Substitutions in a minibinder against a corrinoid adenosyltransferase

The target was a corrinoid adenosyltransferase from unclassified Mycoplasmatota.

Target sequence: MKIYTKKGDSGETDLLVRRVKKNDLHIEVNGQIDEVMATILVAKQHINDQKTLEILDQIHYTFYQMAYEIALDDINQCKVFEKDVDFLENEIDSMDEKLEKLTKFIQLDENPAQAWLNMCRVKSRALERVLVELDSHKKINPYTLKYVNRLSDFFFTLGRSH

Starting binder: MTKKEAIKIIYELYKSSLKRIKERYDMLFELLKKSGDSDDEKKKIRKKLKKYQPKEVETAYKKFLLMLKWVLES

Modelled complex:
């Protein structure tokens, strides 16, 4: 099948351009998912706390579910759920309670764990931007958007506790 | 850094990207196999996964060629 038609700038040409642009965006989203997952694995190499490692493993697994959901491209077959967002929020709240009691200082990215957790935050924000763009073309799972938004807060808070 | 060293790094990044794409799609196919979806739904989803995986591989290759071209022309 030819990539374009001979009808010039008809409605068929616009549909083909929009279809190609959407497919490129799916590939970009998958690439950003890969970057977050890879960065989490690097951060884990600098973390010794077993509870934190288990939380990061759960997030990493949720990213496989997210990638699966994005590939399905069907709002009726969501794989990221409210409970996944609740998981992040509960962990943030638990850490915030401890940080509020322990420090008033602004932490710097001066050790490898903090630096890589901050990179996880940066990559999460990059993923959020491409997910928002994808959502603008065709509605995606709102819990996935919320999850990635909360994830940047999670990595920020986790970085402060290290 | 020499051009030879830069090209080697770019190639290793490309190979790493291909490995990660394969690992992710292996997991996605495993999730599909274990899903409670009907056989018809699984067939539809498998077709989508088989469509996207080669496109990601192609995109990784195009990114590699662009980085290679940049190094050779710099």

All structures and effects on binding described here were computed, and none was measured.

The first mutant changed the binder's Asp37 to Ser, Tyr52 to Ala and Lys63 to Arg. Loop residue Asp37 had grazed target Tyr68 and Gln77. In helix 2, Tyr52 had rested against target His26 and Ala71, while Lys63 had no lasting partner. The mutant ranked worse, so the starting design remained the reference, the best design so far. No reliable binding pose emerged. Losing the aromatic ring may have mattered, but the three substitutions could not be separated.

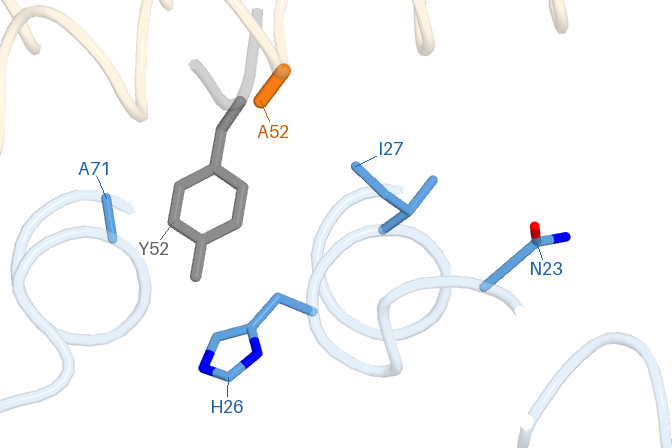
Tyr52 to Ala near target His26, Ile27 and Ala71, with the old side chain gray, the new one orange and target residues blue. In every panel, a dashed line is a polar contact in that particular model; the discussion ignores those that don't recur across predictions.

Arg24 to Tyr was then paired with Lys63 to Arg. Arg24, in binder helix 1, had lain against target Tyr64, whereas Lys63 made no regular contact. Predicted binding was reduced, and the binder's placement became uncertain. A stiff, neutral ring may be a poor stand-in for arginine near target Asp34, although Arg63 could have contributed.

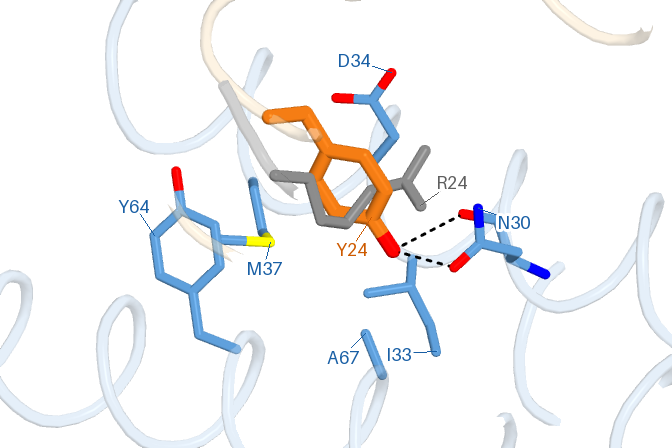
Arg24 to Tyr, with target Asn30, Asp34, Tyr64 and Ala67.

Arg24 to Lys, on its own, altered the same contact with target Tyr64. It was predicted to be deleterious and gave no dependable pose. Since lysine keeps the positive charge, the site probably also needed arginine's reach or its flat guanidinium group, which can donate several hydrogen bonds.

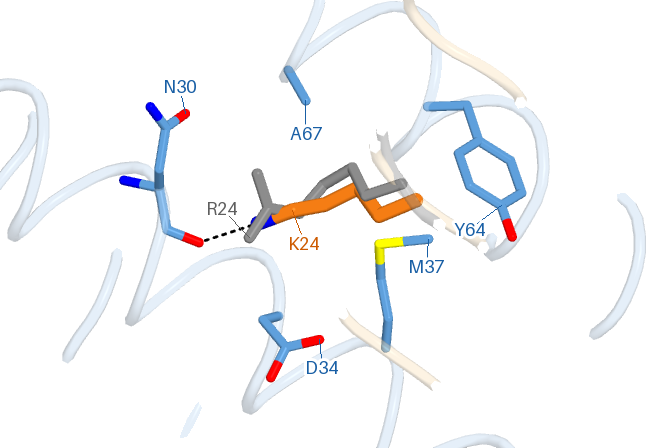
Arg24 to Lys, with target Asn30, Asp34, Tyr64 and Ala67.

Glu56 to Pro replaced a helix 2 residue that touched target Ile27 and hydrogen-bonded to target Asn30. This mutant came out behind in the prediction, without a well-defined complex. Proline cannot make that side-chain bond and lacks the backbone NH that a helix uses, so it may have distorted the binder too.

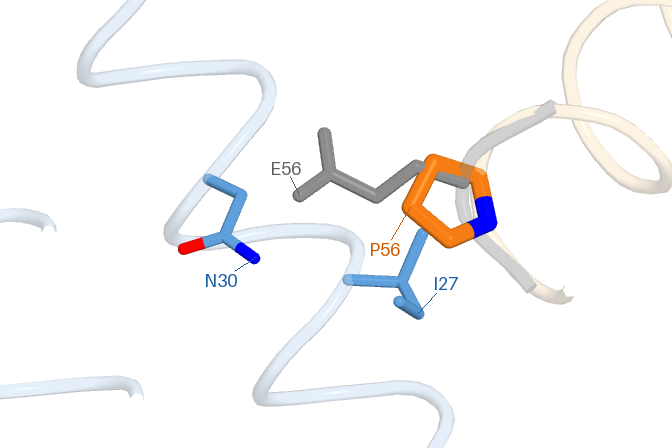
Glu56 to Pro, laid onto the earlier design's pose, with target Ile27 and Asn30.

Leu28 to Met changed a helix 1 side chain nestled against target Ala67 and Tyr68. Predicted affinity increased, and the mutant became the reference. Methionine had the same partners, so the contacts alone did not explain the gain. Its longer, unbranched chain may have fitted this hydrophobic surface more closely.

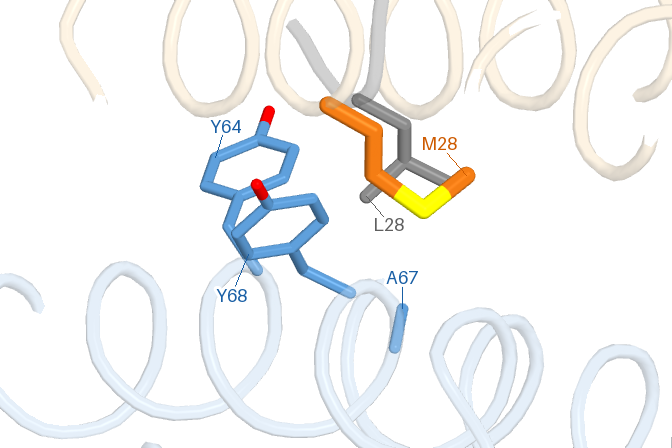
Leu28 to Met, with target Tyr64, Ala67 and Tyr68.

Met27 to Gly, Leu31 to Thr and Lys48 to Arg came together. In helix 1, Met27 had covered target Tyr64, and Leu31 had met target Gln65 and Tyr68. Lys48, in helix 2, had hydrogen-bonded to the backbone of target Leu72. The combination ranked worse and could not be placed with confidence. It removed much hydrophobic surface and put a flexible glycine in a helix, either of which could have been responsible.

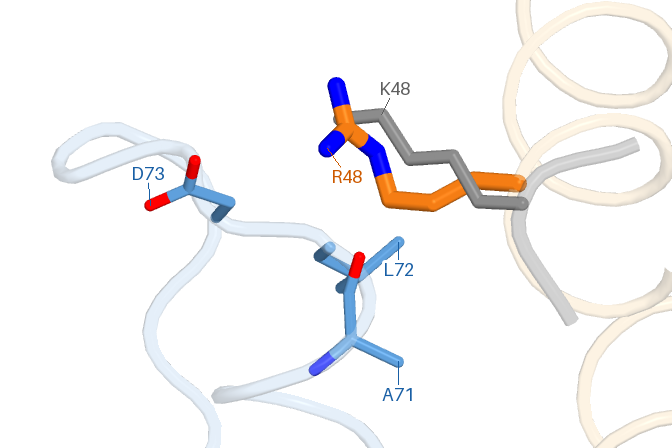
Lys48 to Arg, with target Ala71, Leu72 and Asp73.

Arg20 to Leu replaced a helix 1 residue that formed a salt bridge with target Asp34 and touched target Ala38. Predicted binding improved, and Leu20 was carried forward. The leucine leaned against Asp34, while binder Arg24 left target Tyr64, took over the salt bridge and contacted target Asn30. Binder Lys63 also paired with target Glu28. One reading is that two arginines had competed for one carboxylate, and Arg24 was better placed to use it.

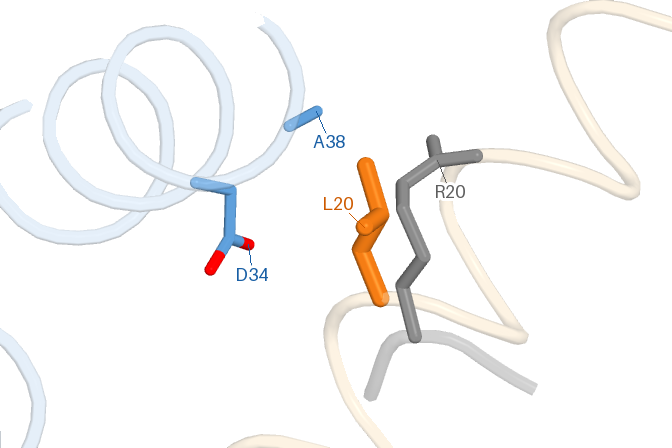
Arg20 to Leu, with target Asp34 and Ala38.

Leu31 to Ile was combined with Leu49 to Phe. By then Leu31 touched target Tyr61, Tyr64, Gln65 and Tyr68, while Leu49 in helix 2 only brushed target Tyr68 and Ala71. The pair came out ahead in the prediction and became the reference. Ile31 kept all but Tyr61, and Phe49 settled against target Tyr68, Ala71 and Leu72. The larger ring plausibly filled space that leucine had left empty, though neither substitution was tested alone.

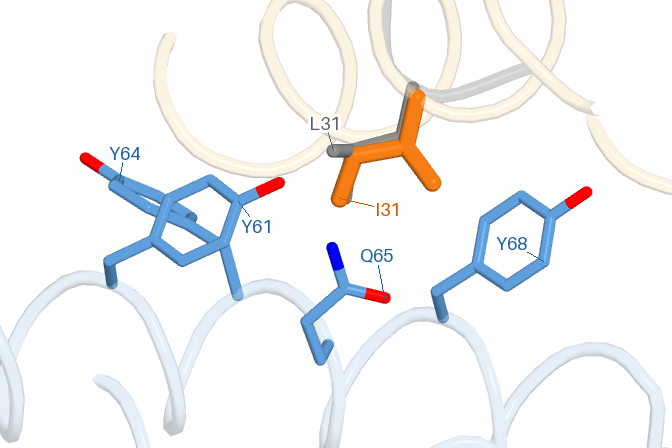
Leu31 to Ile, with target Tyr61, Tyr64, Gln65 and Tyr68.

Arg24 to Asp and Glu41 to Lys reversed two binder charges. Arg24 had held the salt bridge to target Asp34 and touched Asn30 and Ala67, and Glu41 in helix 2 had hydrogen-bonded to target Gln77. Predicted affinity decreased sharply, and no credible pose remained. Asp24 was the likelier cause, since it would face a like charge on Asp34.

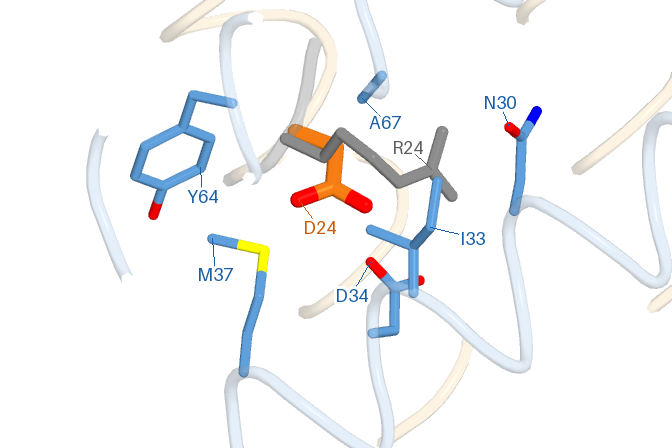
Arg24 to Asp, laid onto the earlier design's pose, with target Asn30, Asp34, Tyr64 and Ala67.

Glu41 to His and Lys48 to Tyr replaced the binder's hydrogen-bonding partners for target Gln77 and the target Leu72 backbone, respectively. Together they were predicted to be deleterious. His41 hardly reached Gln77, and Tyr48 lay against target Ala71 without the backbone bond. The binder also shifted, taking Met28 off target Ala71 and bringing Glu56 near the like charge of target Asp34. The lost bonds may have helped hold it in register.

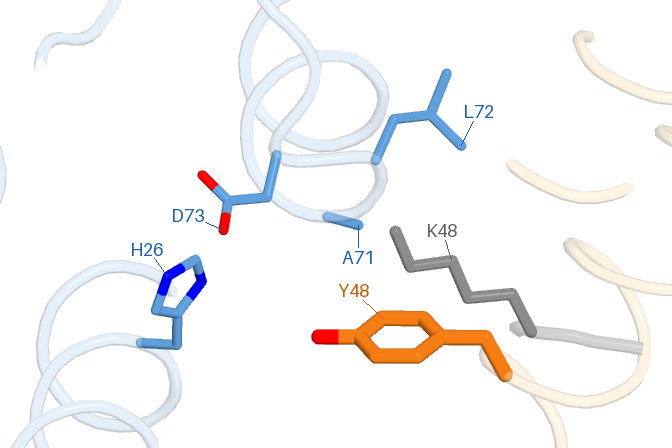
Lys48 to Tyr, with target His26, Ala71, Leu72 and Asp73.

Glu56 to Gln removed the charge from the binder residue touching target Ile27 and bonded to Asn30. Predicted binding was essentially unchanged, and the reference stayed. Gln56 hydrogen-bonded to the Ile27 backbone instead, amid small gains and losses elsewhere. A polar, helix-compatible side chain seemed sufficient here, charged or not.

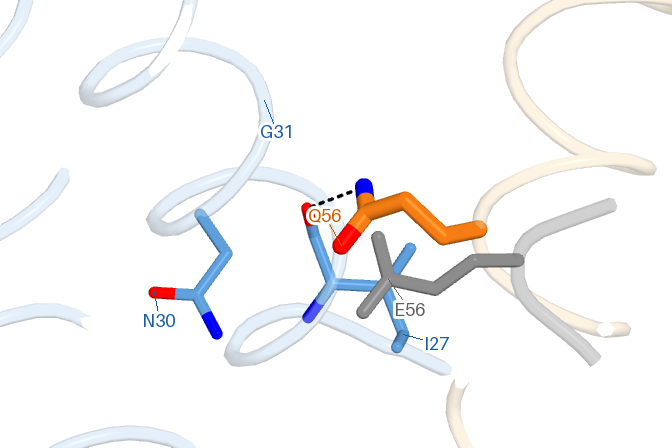
Glu56 to Gln, with target Ile27, Asn30 and Gly31.

Ile21 to Val shortened a helix 1 residue in marginal contact with target Asp34. It was predicted to be neutral and was not kept. Valine's contact was equally faint, so the missing carbon had probably contributed little.

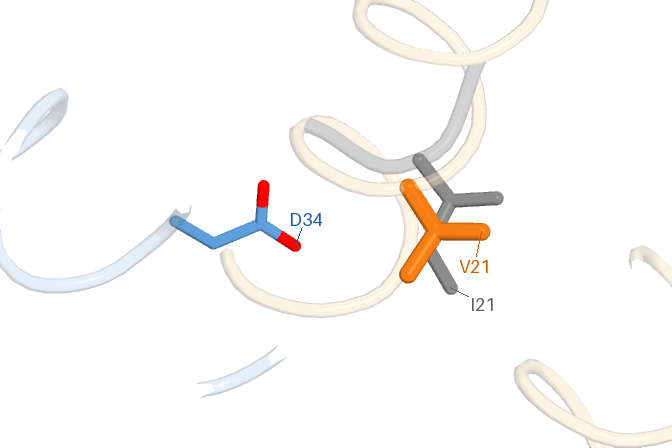
Ile21 to Val, with target Asp34.

Tyr52 to Lys came with Met67 to Asn, both in binder helix 2. Tyr52 now only skimmed target Ala71, and Met67 had no consistent target contact. The mutant ranked better and took over as the reference. Lys52 lay more fully against Ala71, while Asn67 stayed clear of the target. A flexible chain may have suited this spot better than a ring, but an indirect effect of Asn67 could not be excluded.

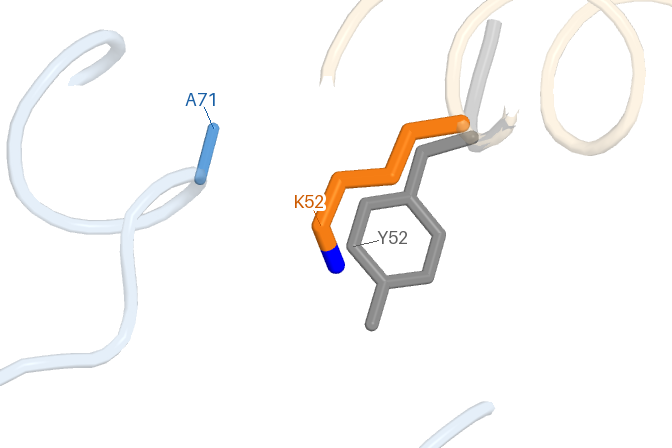
Tyr52 to Lys, with target Ala71.

Ile31 to Ser and Phe49 to Tyr each introduced a hydroxyl into the binder. Ile31 had sat against target Tyr64, Gln65 and Tyr68, and Phe49 against Tyr68, Ala71 and Leu72. The mutant fell far behind in the prediction, with no trustworthy pose. Serine probably left a gap, as threonine may have done earlier, and the tyrosine hydroxyl may have been buried without a partner.

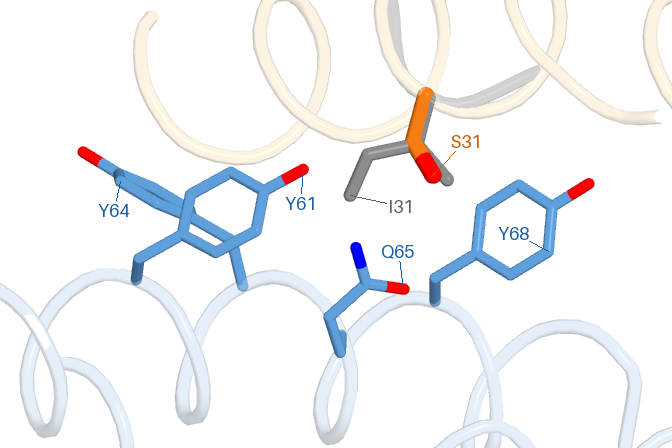
Ile31 to Ser, laid onto the earlier design's pose, with target Tyr61, Tyr64, Gln65 and Tyr68.

Asp37 to Phe was tried with Glu41 to Lys. Both binder residues had been at the fringe of target Gln77, and Asp37 also near Tyr68. The mutant ranked about level with the reference and was not adopted. Phe37 reached target Leu72 and Gln77, but Lys41 had no partner, binder Phe49 lost Leu72 and binder Lys52 lost Ala71, so gains and losses may have cancelled. Tolerance of Lys41 here also pointed to Asp24 as the problem in the double charge reversal.

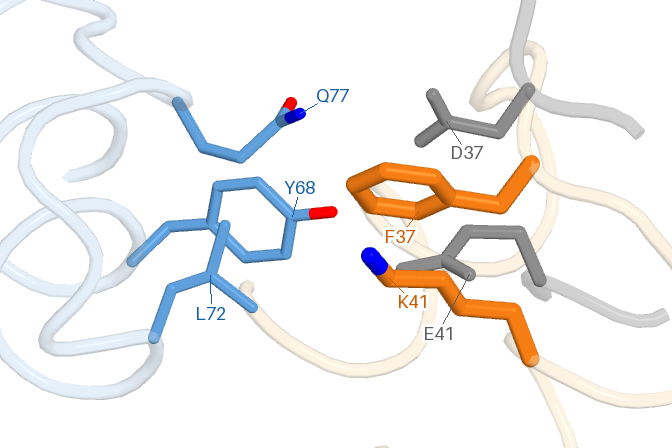
Asp37 to Phe and Glu41 to Lys, with target Tyr68, Leu72 and Gln77.

Asp39 to Glu lengthened a helix 2 residue that had no stable contact with the target. Predicted affinity stayed about the same, as did the reference. Glu39 also made no lasting contact, which probably explained the indifference.

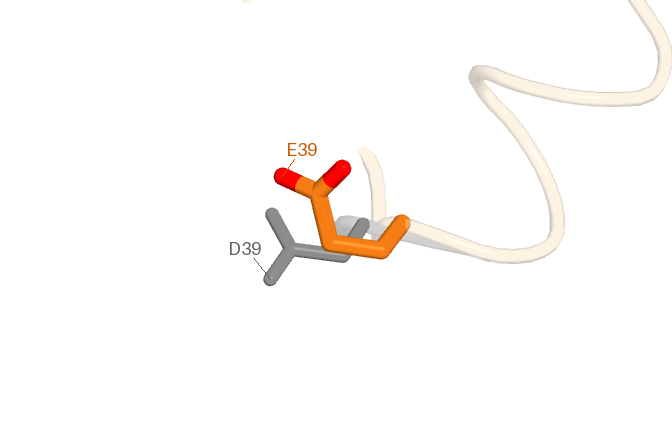
Asp39 to Glu, with no target residue close enough to be drawn.

Thr59 to Val swapped a hydroxyl for a methyl where helix 2 met target Ile27. The substitution was predicted to be neutral, and threonine was retained. Valine touched the same residue, suggesting that their shared branched shape mattered more than polarity.

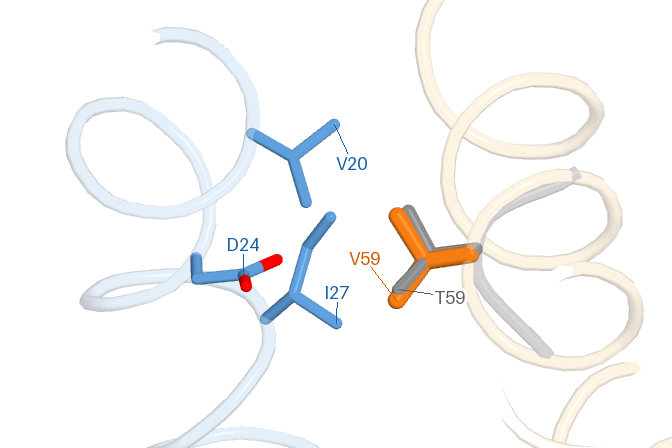
Thr59 to Val, with the old binder laid onto the new pose, beside target Val20, Asp24 and Ile27.

Ser35 to Asp, Asp37 to Phe and Lys63 to Asp were made together. In the binder's loop, Ser35 had no regular partner and Asp37 lightly touched target Tyr68 and Gln77. Lys63 had formed a salt bridge with target Glu28. Predicted binding improved, giving a new reference. Asp35 hydrogen-bonded to target Tyr68 and formed a salt bridge with target Lys79, Phe37 rested on Leu72 and Gln77, and Asp63 made no steady contact. Binder Lys48 and Lys52 gained bonds to the target Ala71 backbone. Because Phe37 had appeared in a neutral mutant, Asp35 was a plausible contributor, though it was never isolated.

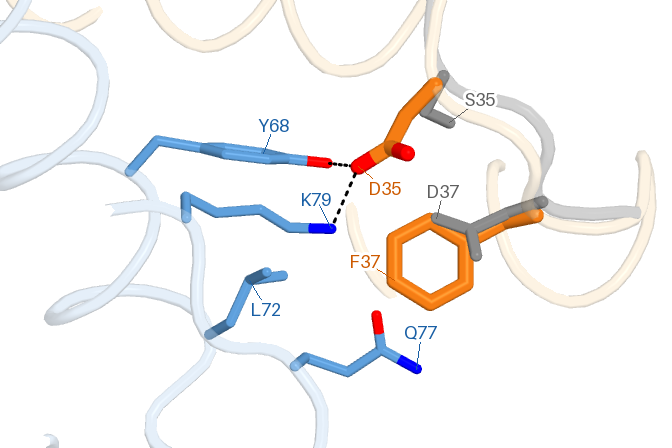
Asp37 to Phe and Ser35 to Asp, with the old binder laid onto the new pose, beside target Tyr68, Leu72, Gln77 and Lys79.

That mutant was the best overall, ranking far better than the start with a confidently predicted interface. It carried Leu20, Met28, Ile31, Asp35, Phe37, Phe49, Lys52, Asp63 and Asn67.

Final binder: MTKKEAIKIIYELYKSSLKLIKERYDMMFEILKKDGFSDDEKKKIRKKFKKKQPKEVETAYKDFLLNLKWVLES

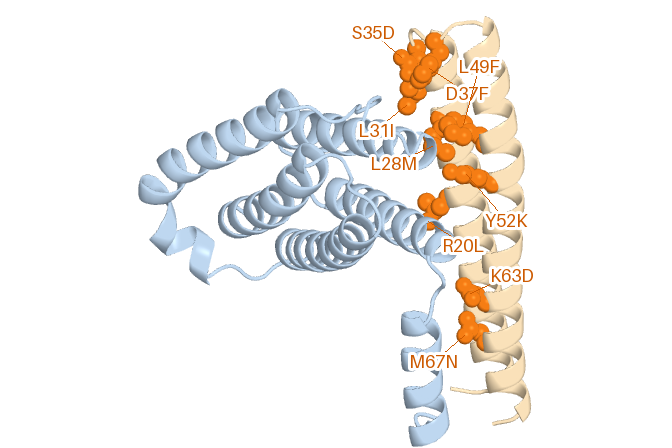
The final complex, with the target pale blue, the binder pale orange and side chains that differ from the start as orange spheres.

Overall, the predictions favored hydrophobic coverage of the target helix bearing Tyr64, Ala67, Tyr68, Ala71 and Leu72. The binder supplied this with Met27, Met28, Ile31, Leu32, Ile45 and Phe49, joined by Phe37 from the loop. At target Asp34, the preferred arrangement was an arginine at binder position 24 with leucine at 20. Around the edge, the favored design had Asp35 for target Tyr68 and Lys79, lysines at 48 and 52 for the target backbone at Ala71 and Leu72, a polar residue at 56 near target Asn30, and a small branched one at 59 against target Ile27. Binder positions 21 and 39 tolerated conservative changes.

The predictions argued against replacing binder Arg24, even with lysine, and against proline at 56. With less certainty, because these substitutions came in groups, they also disfavored glycine at 27, small polar residues at 31, and tyrosine at 48 or 49.